Replacements in a minibinder against an RNA polymerase subunit F

The binder covered an extended N-terminal stretch of the target, a neighbouring helical face of hydrophobic and basic side chains, and a smaller patch nearer the C-terminus. The target was DNA-directed RNA polymerase subunit F from the DPANN group, possibly a single domain of it. All structures and binding effects described here were computed, and none was measured.

Target sequence: MEIIEKKPITLLEAKEILNKREKNEEKELSHMQSITLEFLRKKTSKLDIKKQKEIYEKLNKEVPELKENQIISILNTPPKDVDELDVIFSKERIILDKPKKEKIIKISSAMQ

Starting binder, 77 residues: GESLREAIEEVKEAIEESKEAIKKGNYLSGGPPYVFRDDDDVYIMMPIGAANKEDAEEVLNITKAFLKELEEKLKEQ

The predicted pose of the binder on its target:
Amino acid sequence: MEIIEKKPITLLEAKEILNKREKNEEKELSHMQSITLEFLRKKTSKLDIKKQKEIYEKLNKEVPELKENQIISILNTPPKDVDELDVIFSKERIILDKPKKEKIIKISSAMQ
Amino acid sequence: GESLREAIEEVKEAIEESKEAIKKGNYLSGGPPYVFRDDDDVYIMMPIGAANKEDAEEVLNITKAFLKELEEKLKEQ
Repeated sequence: MEIIEKKPITLLEAKEILNKREKNEEKELSHMQSITLEFLRKKTSKLDIKKQKEIYEKLNKEVPELKENQIISILNTPPKDVDELDVIFSKERIILDKPKKEKIIKISSAMQ
Repeated sequence: GESLREAIEEVKEAIEESKEAIKKGNYLSGGPPYVFRDDDDVYIMMPIGAANKEDAEEVLNITKAFLKELEEKLKEQ
């Protein structure tokens, strides 16, 4: 196995990838792919890809310190408060003051 | 050098971090999902990054299934 691509993705993107893979008549979904798709369908049933793109762009513009993987984590599990946001960042090398953290929470609240 | 062995170690680490995070109630700490592609298939690695314990445990089970599939592919080489 040689990995050709490895990148962070949103839950909605992951669902789209596995939906496309499910249509492949030559190869059934593996057990892992099947349970993953079932989880993703449950968690993304109310998500809007256009709205997600708008929020991604707003986060990137208004909080330029954020990396792509950090924005994706925020989109997938929008934090309710600074404490939750700090947990999302617990393994990240990022320093944000409280006003910026509050801005992230306000912008990401639109995902819900 | 590659990447199946590195992917396996990455997934093992994610599983151990997820177990610790669930034990501590830190369900949000796992980071985003990743897509991995090889010449044969696509794989989704889901570290824990969940709003509640039930979702976190489901994601952990998915990640364990992913590890099992990677380990089986390694044995075939």

The binder's first strand paired with the target between Ile4 and Ile9, and its second helix lay across target Met32, Ile35 and Phe39. Each design was made from, and compared with, the best one so far, called the reference.

1. P33M replaced a loop proline whose backbone hydrogen-bonded to target Ile9. Predicted binding was weaker. Methionine kept that bond and reached target Ile9, Leu11, Ala14 and Leu40, but other contacts disappeared, including binder Asp40's salt bridge to target Lys27. Proline's rigidity may have been worth more than the extra packing.

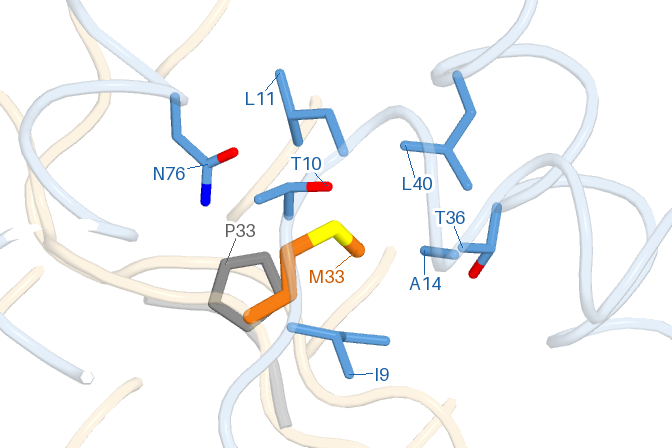
P33M near target Ile9, Leu11, Ala14 and Leu40, with the old side chain gray, the new one orange and target residues blue. These views use one predicted model apiece and draw its polar contacts as dashes; only those that persist from model to model count as bonds in the text.

2. E10Y + Y34W + F36E + M46E altered a salt bridge to target Lys6, two aromatics covering parts of the stretch from Ile3 to Pro8, and a methionine against target Thr36 and Phe39. The design had far weaker predicted binding. Tyr10 still lay against Lys6, but the other three lost steady target contact. Putting charges at two hydrophobic sites was a plausible cause.

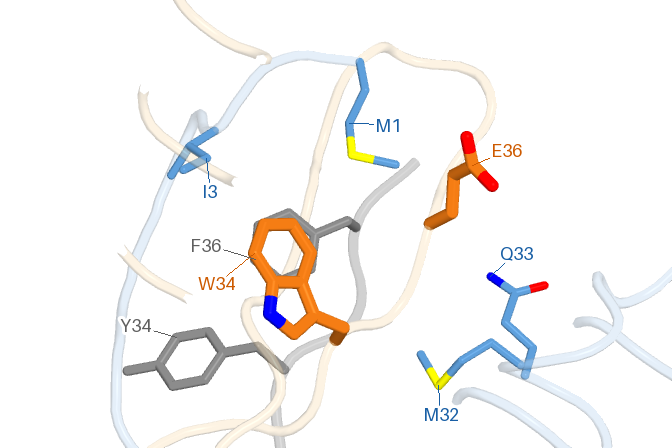
Y34W and F36E, with the old binder overlaid on the new pose and target Met1, Ile3, Met32 and Gln33 drawn.

3. V35I + D55N + E58M changed a strand valine touching target Lys7, Ile9 and Ile17, and two acids paired with target Lys43 and Lys42. Predicted binding weakened. Ile35 kept the valine's contacts, and Asn55 and Met58 stayed on target Phe39, but both salt bridges were gone, which probably explained the loss.

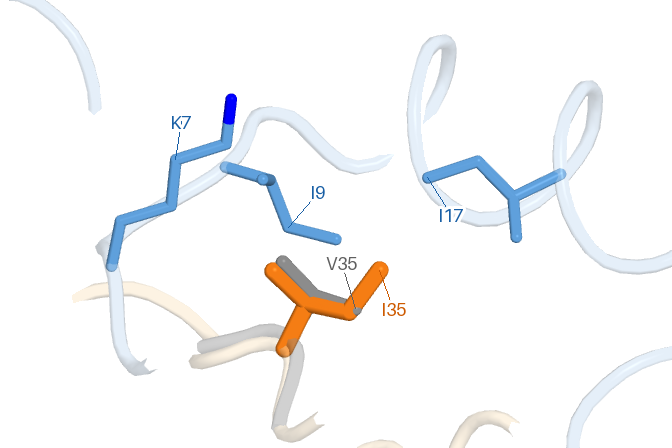
V35I beside target Lys7, Ile9 and Ile17.

4. E2M replaced a glutamate near the binder's N-terminus that had no steady target contact. Predicted binding was stronger, and this became the reference. Met2 rested against target Ile3 and formed a backbone hydrogen bond with it. A nonpolar side chain likely suited the isoleucine and helped secure the chain end.

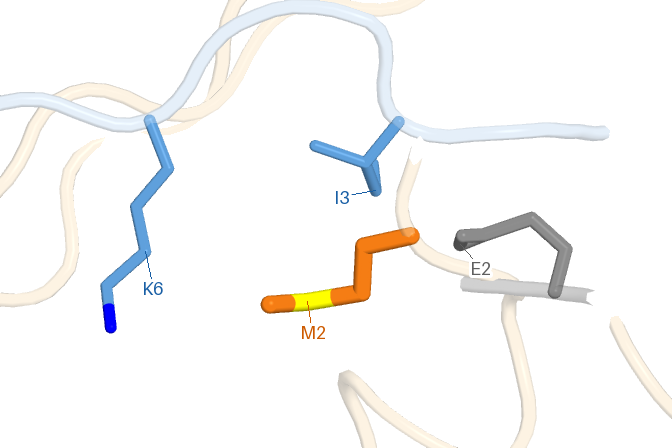
E2M near target Ile3 and Lys6, with the old binder overlaid on the new pose.

5. E16K + F36L + A50V involved a glutamate without steady contact, the phenylalanine on target Ile3 and Lys6, and an alanine grazing target Thr77. Stronger predicted binding made this the new reference. Leu36 kept the same partners, Lys16 made no steady contact, and Val50 only brushed target Phe39 and Thr77. The contacts did not explain the gain.

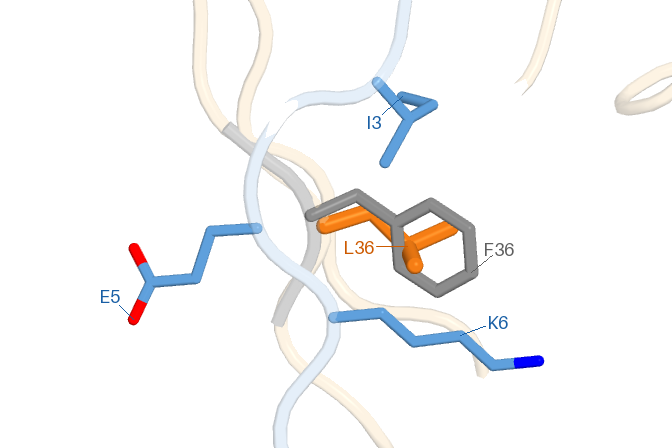
F36L beside target Ile3, Glu5 and Lys6.

6. S29T + P32Q + M46A changed a serine lightly touching target Val87, Ser90 and Lys91, a proline against target Pro8, Asn69 and Ile72, and the methionine on Phe39. Binding was predicted to be weaker. Gln32 added a hydrogen bond to target Ser73, but Thr29 and Ala46 had no steady contact, and binder Val35 lost its packing on target Lys7 and Ile17. The lost hydrophobic cover may have outweighed the new bond.

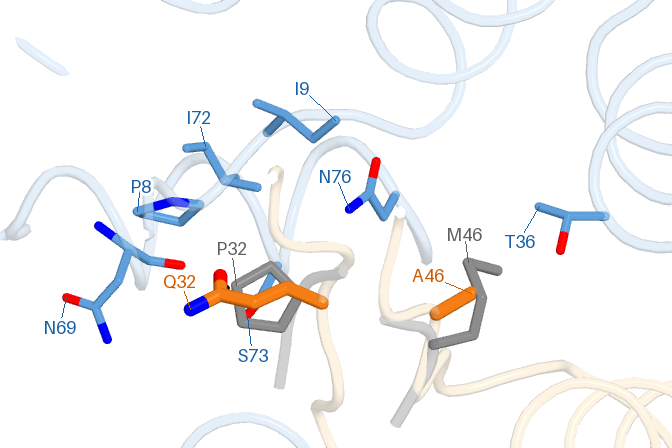
P32Q and M46A with target Pro8, Thr36, Asn69, Ile72 and Ser73.

7. E10A removed the first-helix carboxylate paired with target Lys6. Predicted binding was essentially unchanged, and the reference stood. Ala10 made no steady contact, so this salt bridge apparently contributed little.

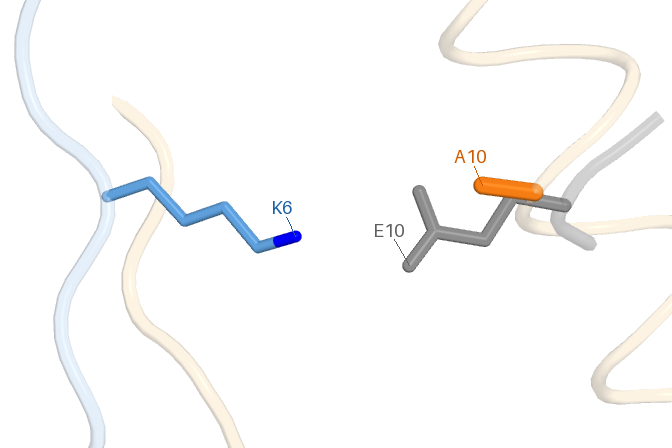
E10A opposite target Lys6.

8. E17Q + L28I + L36Y + Y43R replaced residues touching, respectively, target Lys91 (faintly), the patch of Thr77, Glu84 and Val87, the Ile3 and Lys6 pair, and Met1. The result was weaker predicted binding. Gln17 lost contact, Ile28 shifted to target Val87 and Ile88, Tyr36 kept its partners, and Arg43 lay on target Met32. Reduced packing on Met1, which binder Leu70 also left, may have contributed.

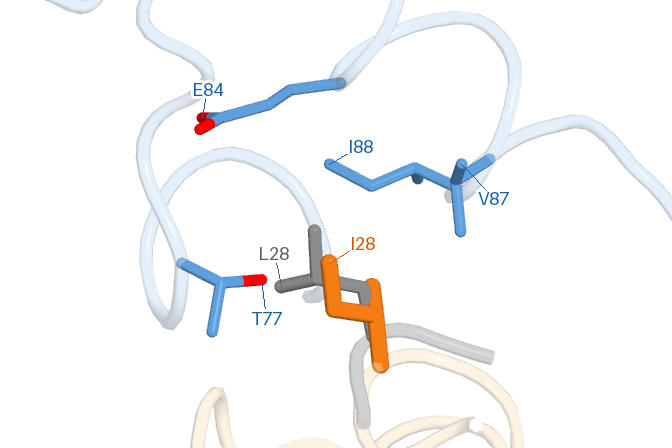
L28I among target Thr77, Glu84, Val87 and Ile88.

9. Y34L + D55L + A65I changed the tyrosine on target Lys6, Lys7 and Pro8, the aspartate paired with target Lys43, and an alanine on target Met32. Predicted binding came out weaker. Ile65 gained target Ile35, but Leu34 touched only Pro8, and Leu55 kept its packing without the salt bridge. Leucines were probably poor partners for these lysine-bearing surfaces.

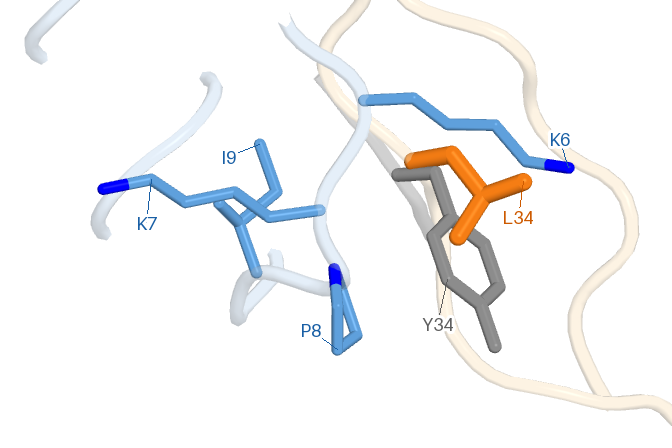
Y34L alongside target Lys6, Lys7, Pro8 and Ile9.

10. E69I replaced a second-helix glutamate that hydrogen-bonded to target Ser30 and the backbone of His31 and Met32. This gave weaker predicted binding. Isoleucine still touched Met32 but could accept no hydrogen bonds through its side chain. The carboxylate had likely capped the start of the target helix, where backbone NH groups need partners.

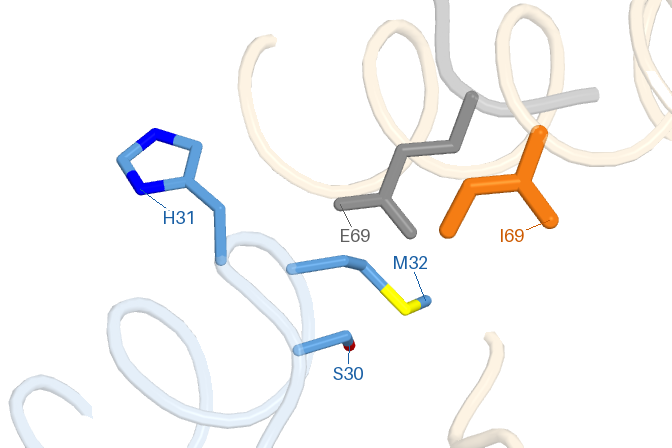
E69I next to target Ser30, His31 and Met32.

11. P33Y + D55N + I62N altered the proline bonded to target Ile9, the partner of target Lys43, and an isoleucine nestled among target Met32, Ile35, Thr36 and Phe39. Predicted binding was far weaker. Tyr33 reached target Ile9, Leu11 and Leu40, but Asn55 lost the salt bridge and Asn62 kept only Met32. A polar amide in that hydrophobic patch was a likely cost, though it was never tried alone.

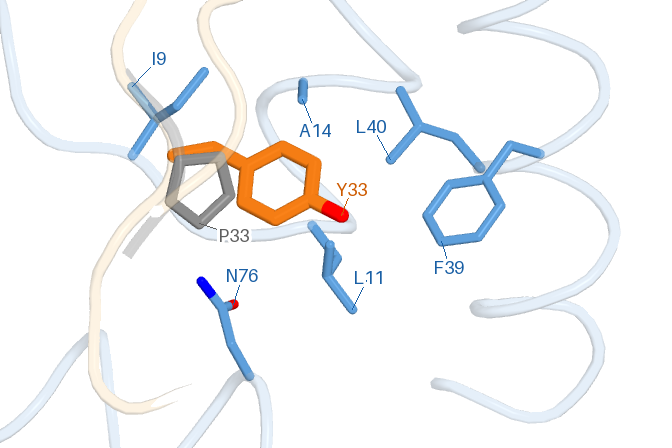
P33Y with target Ile9, Leu11, Ala14 and Leu40.

12. L36V shortened the strand residue lying on target Ile3 and Lys6. Predicted binding stayed about level, and the reference was kept. Valine touched only Ile3, suggesting that packing on Lys6 from this position was dispensable.

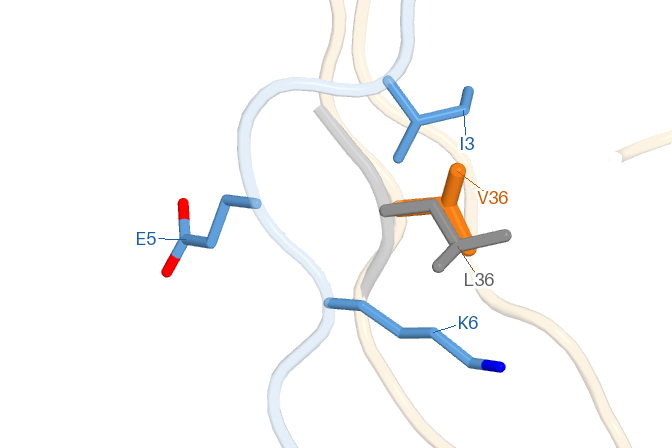
L36V beside target Ile3, Glu5 and Lys6.

13. R37Q + A51E + E69A + L70E changed the strand arginine paired with target Glu5, an alanine grazing target Thr77, the glutamate bonded to target Ser30, and a leucine on target Met1. The design showed far weaker predicted binding. Its placement on the target was too uncertain for new contacts to be read. Removing several polar and nonpolar anchors together may have been responsible.

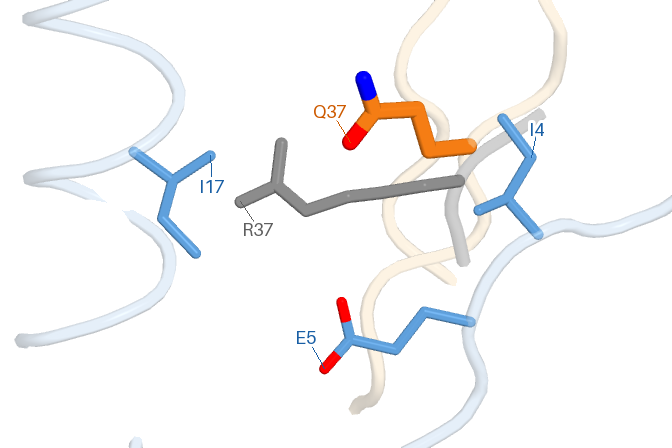
R37Q with target Ile4, Glu5 and Ile17.

14. L4E + A7L + G31K + Y34E replaced a leucine on target Met1, an alanine just reaching Met1, a glycine grazing target Ser73, and the tyrosine on target Lys6, Lys7 and Pro8. Predicted binding was stronger, and the design became the reference. Glu4 retained the leucine's packing and backbone bond to Met1, Leu7 met target Ile3, Lys31 had no steady contact, and Glu34 formed a salt bridge with Lys6. The added packing and charge pairing were both plausible contributors.

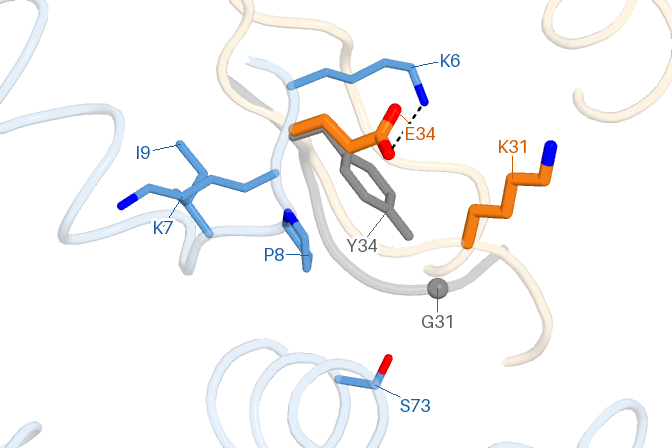
Y34E and G31K with target Lys6, Lys7, Pro8 and Ser73.

15. L7N replaced the first-helix leucine on target Ile3. Binding was predicted to be far weaker. Asparagine hardly reached Ile3, binder Met2 lost its packing there, and the backbone-to-backbone bond between binder Glu4 and target Met1 disappeared. Leu7 apparently held together a small hydrophobic cluster joining the two N-termini.

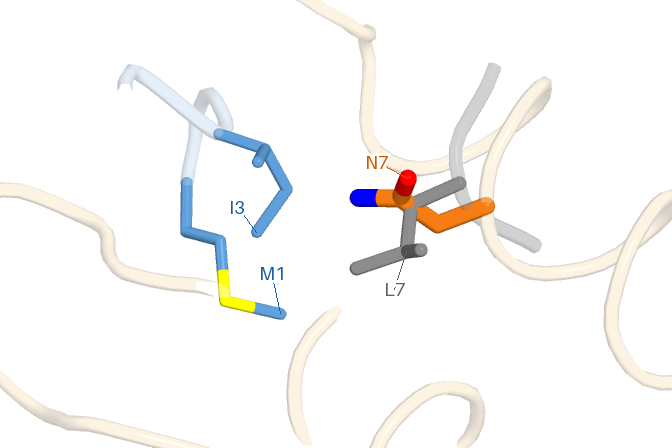
L7N near target Met1 and Ile3.

16. E34Y restored the original tyrosine in place of the glutamate paired with target Lys6. Predicted binding weakened. Tyrosine regained target Pro8 but gave up the salt bridge, and binder Ser29 lost a hydrogen bond to target Ser90. In this background, charge pairing seemed more useful than aromatic packing.

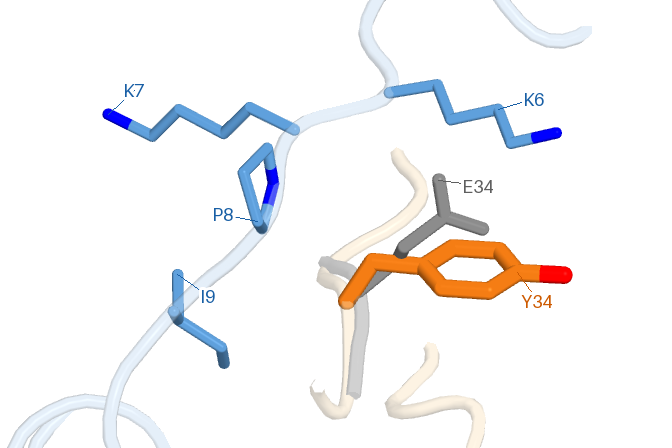
E34Y alongside target Lys6, Lys7, Pro8 and Ile9.

Design 14 was the best overall, with a confidently modelled interface and far stronger predicted binding than the start. It carried E2M + L4E + A7L + E16K + G31K + Y34E + F36L + A50V.

Final binder: GMSERELIEEVKEAIKESKEAIKKGNYLSGKPPEVLRDDDDVYIMMPIGVANKEDAEEVLNITKAFLKELEEKLKEQ

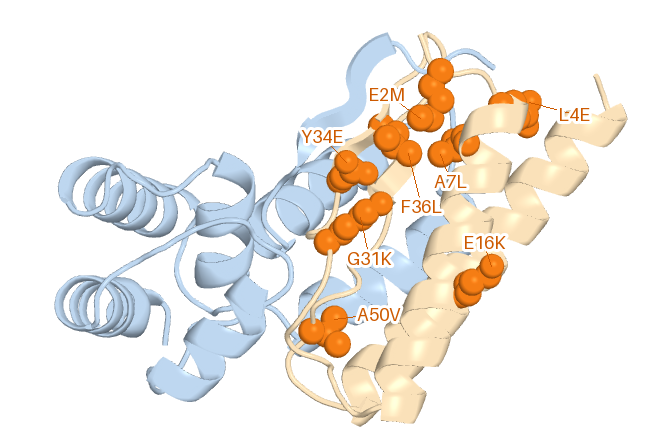
The final complex, with the target pale blue, the binder pale orange and side chains that differ from the start as orange spheres.

The predictions favored a binder that paired its backbone with the target's N-terminal stretch and surrounded target Ile3 with nonpolar side chains: Met2, Leu7, and leucine or valine at 36. They favored glutamate at binder position 34 for target Lys6, whereas Glu10 was dispensable before Glu34 was introduced. Proline at 33 fared better than larger residues, and Glu69 suited the hydrogen-bond donors around target Ser30. On evidence from combined replacements only, they also favored hydrophobic Met46 and Ile62 against target Phe39, with Asp55 and Glu58 facing target Lys43 and Lys42. The changes to avoid were polar side chains at binder position 7, probably also at 62, and the exchange of well-placed carboxylates for packing alone.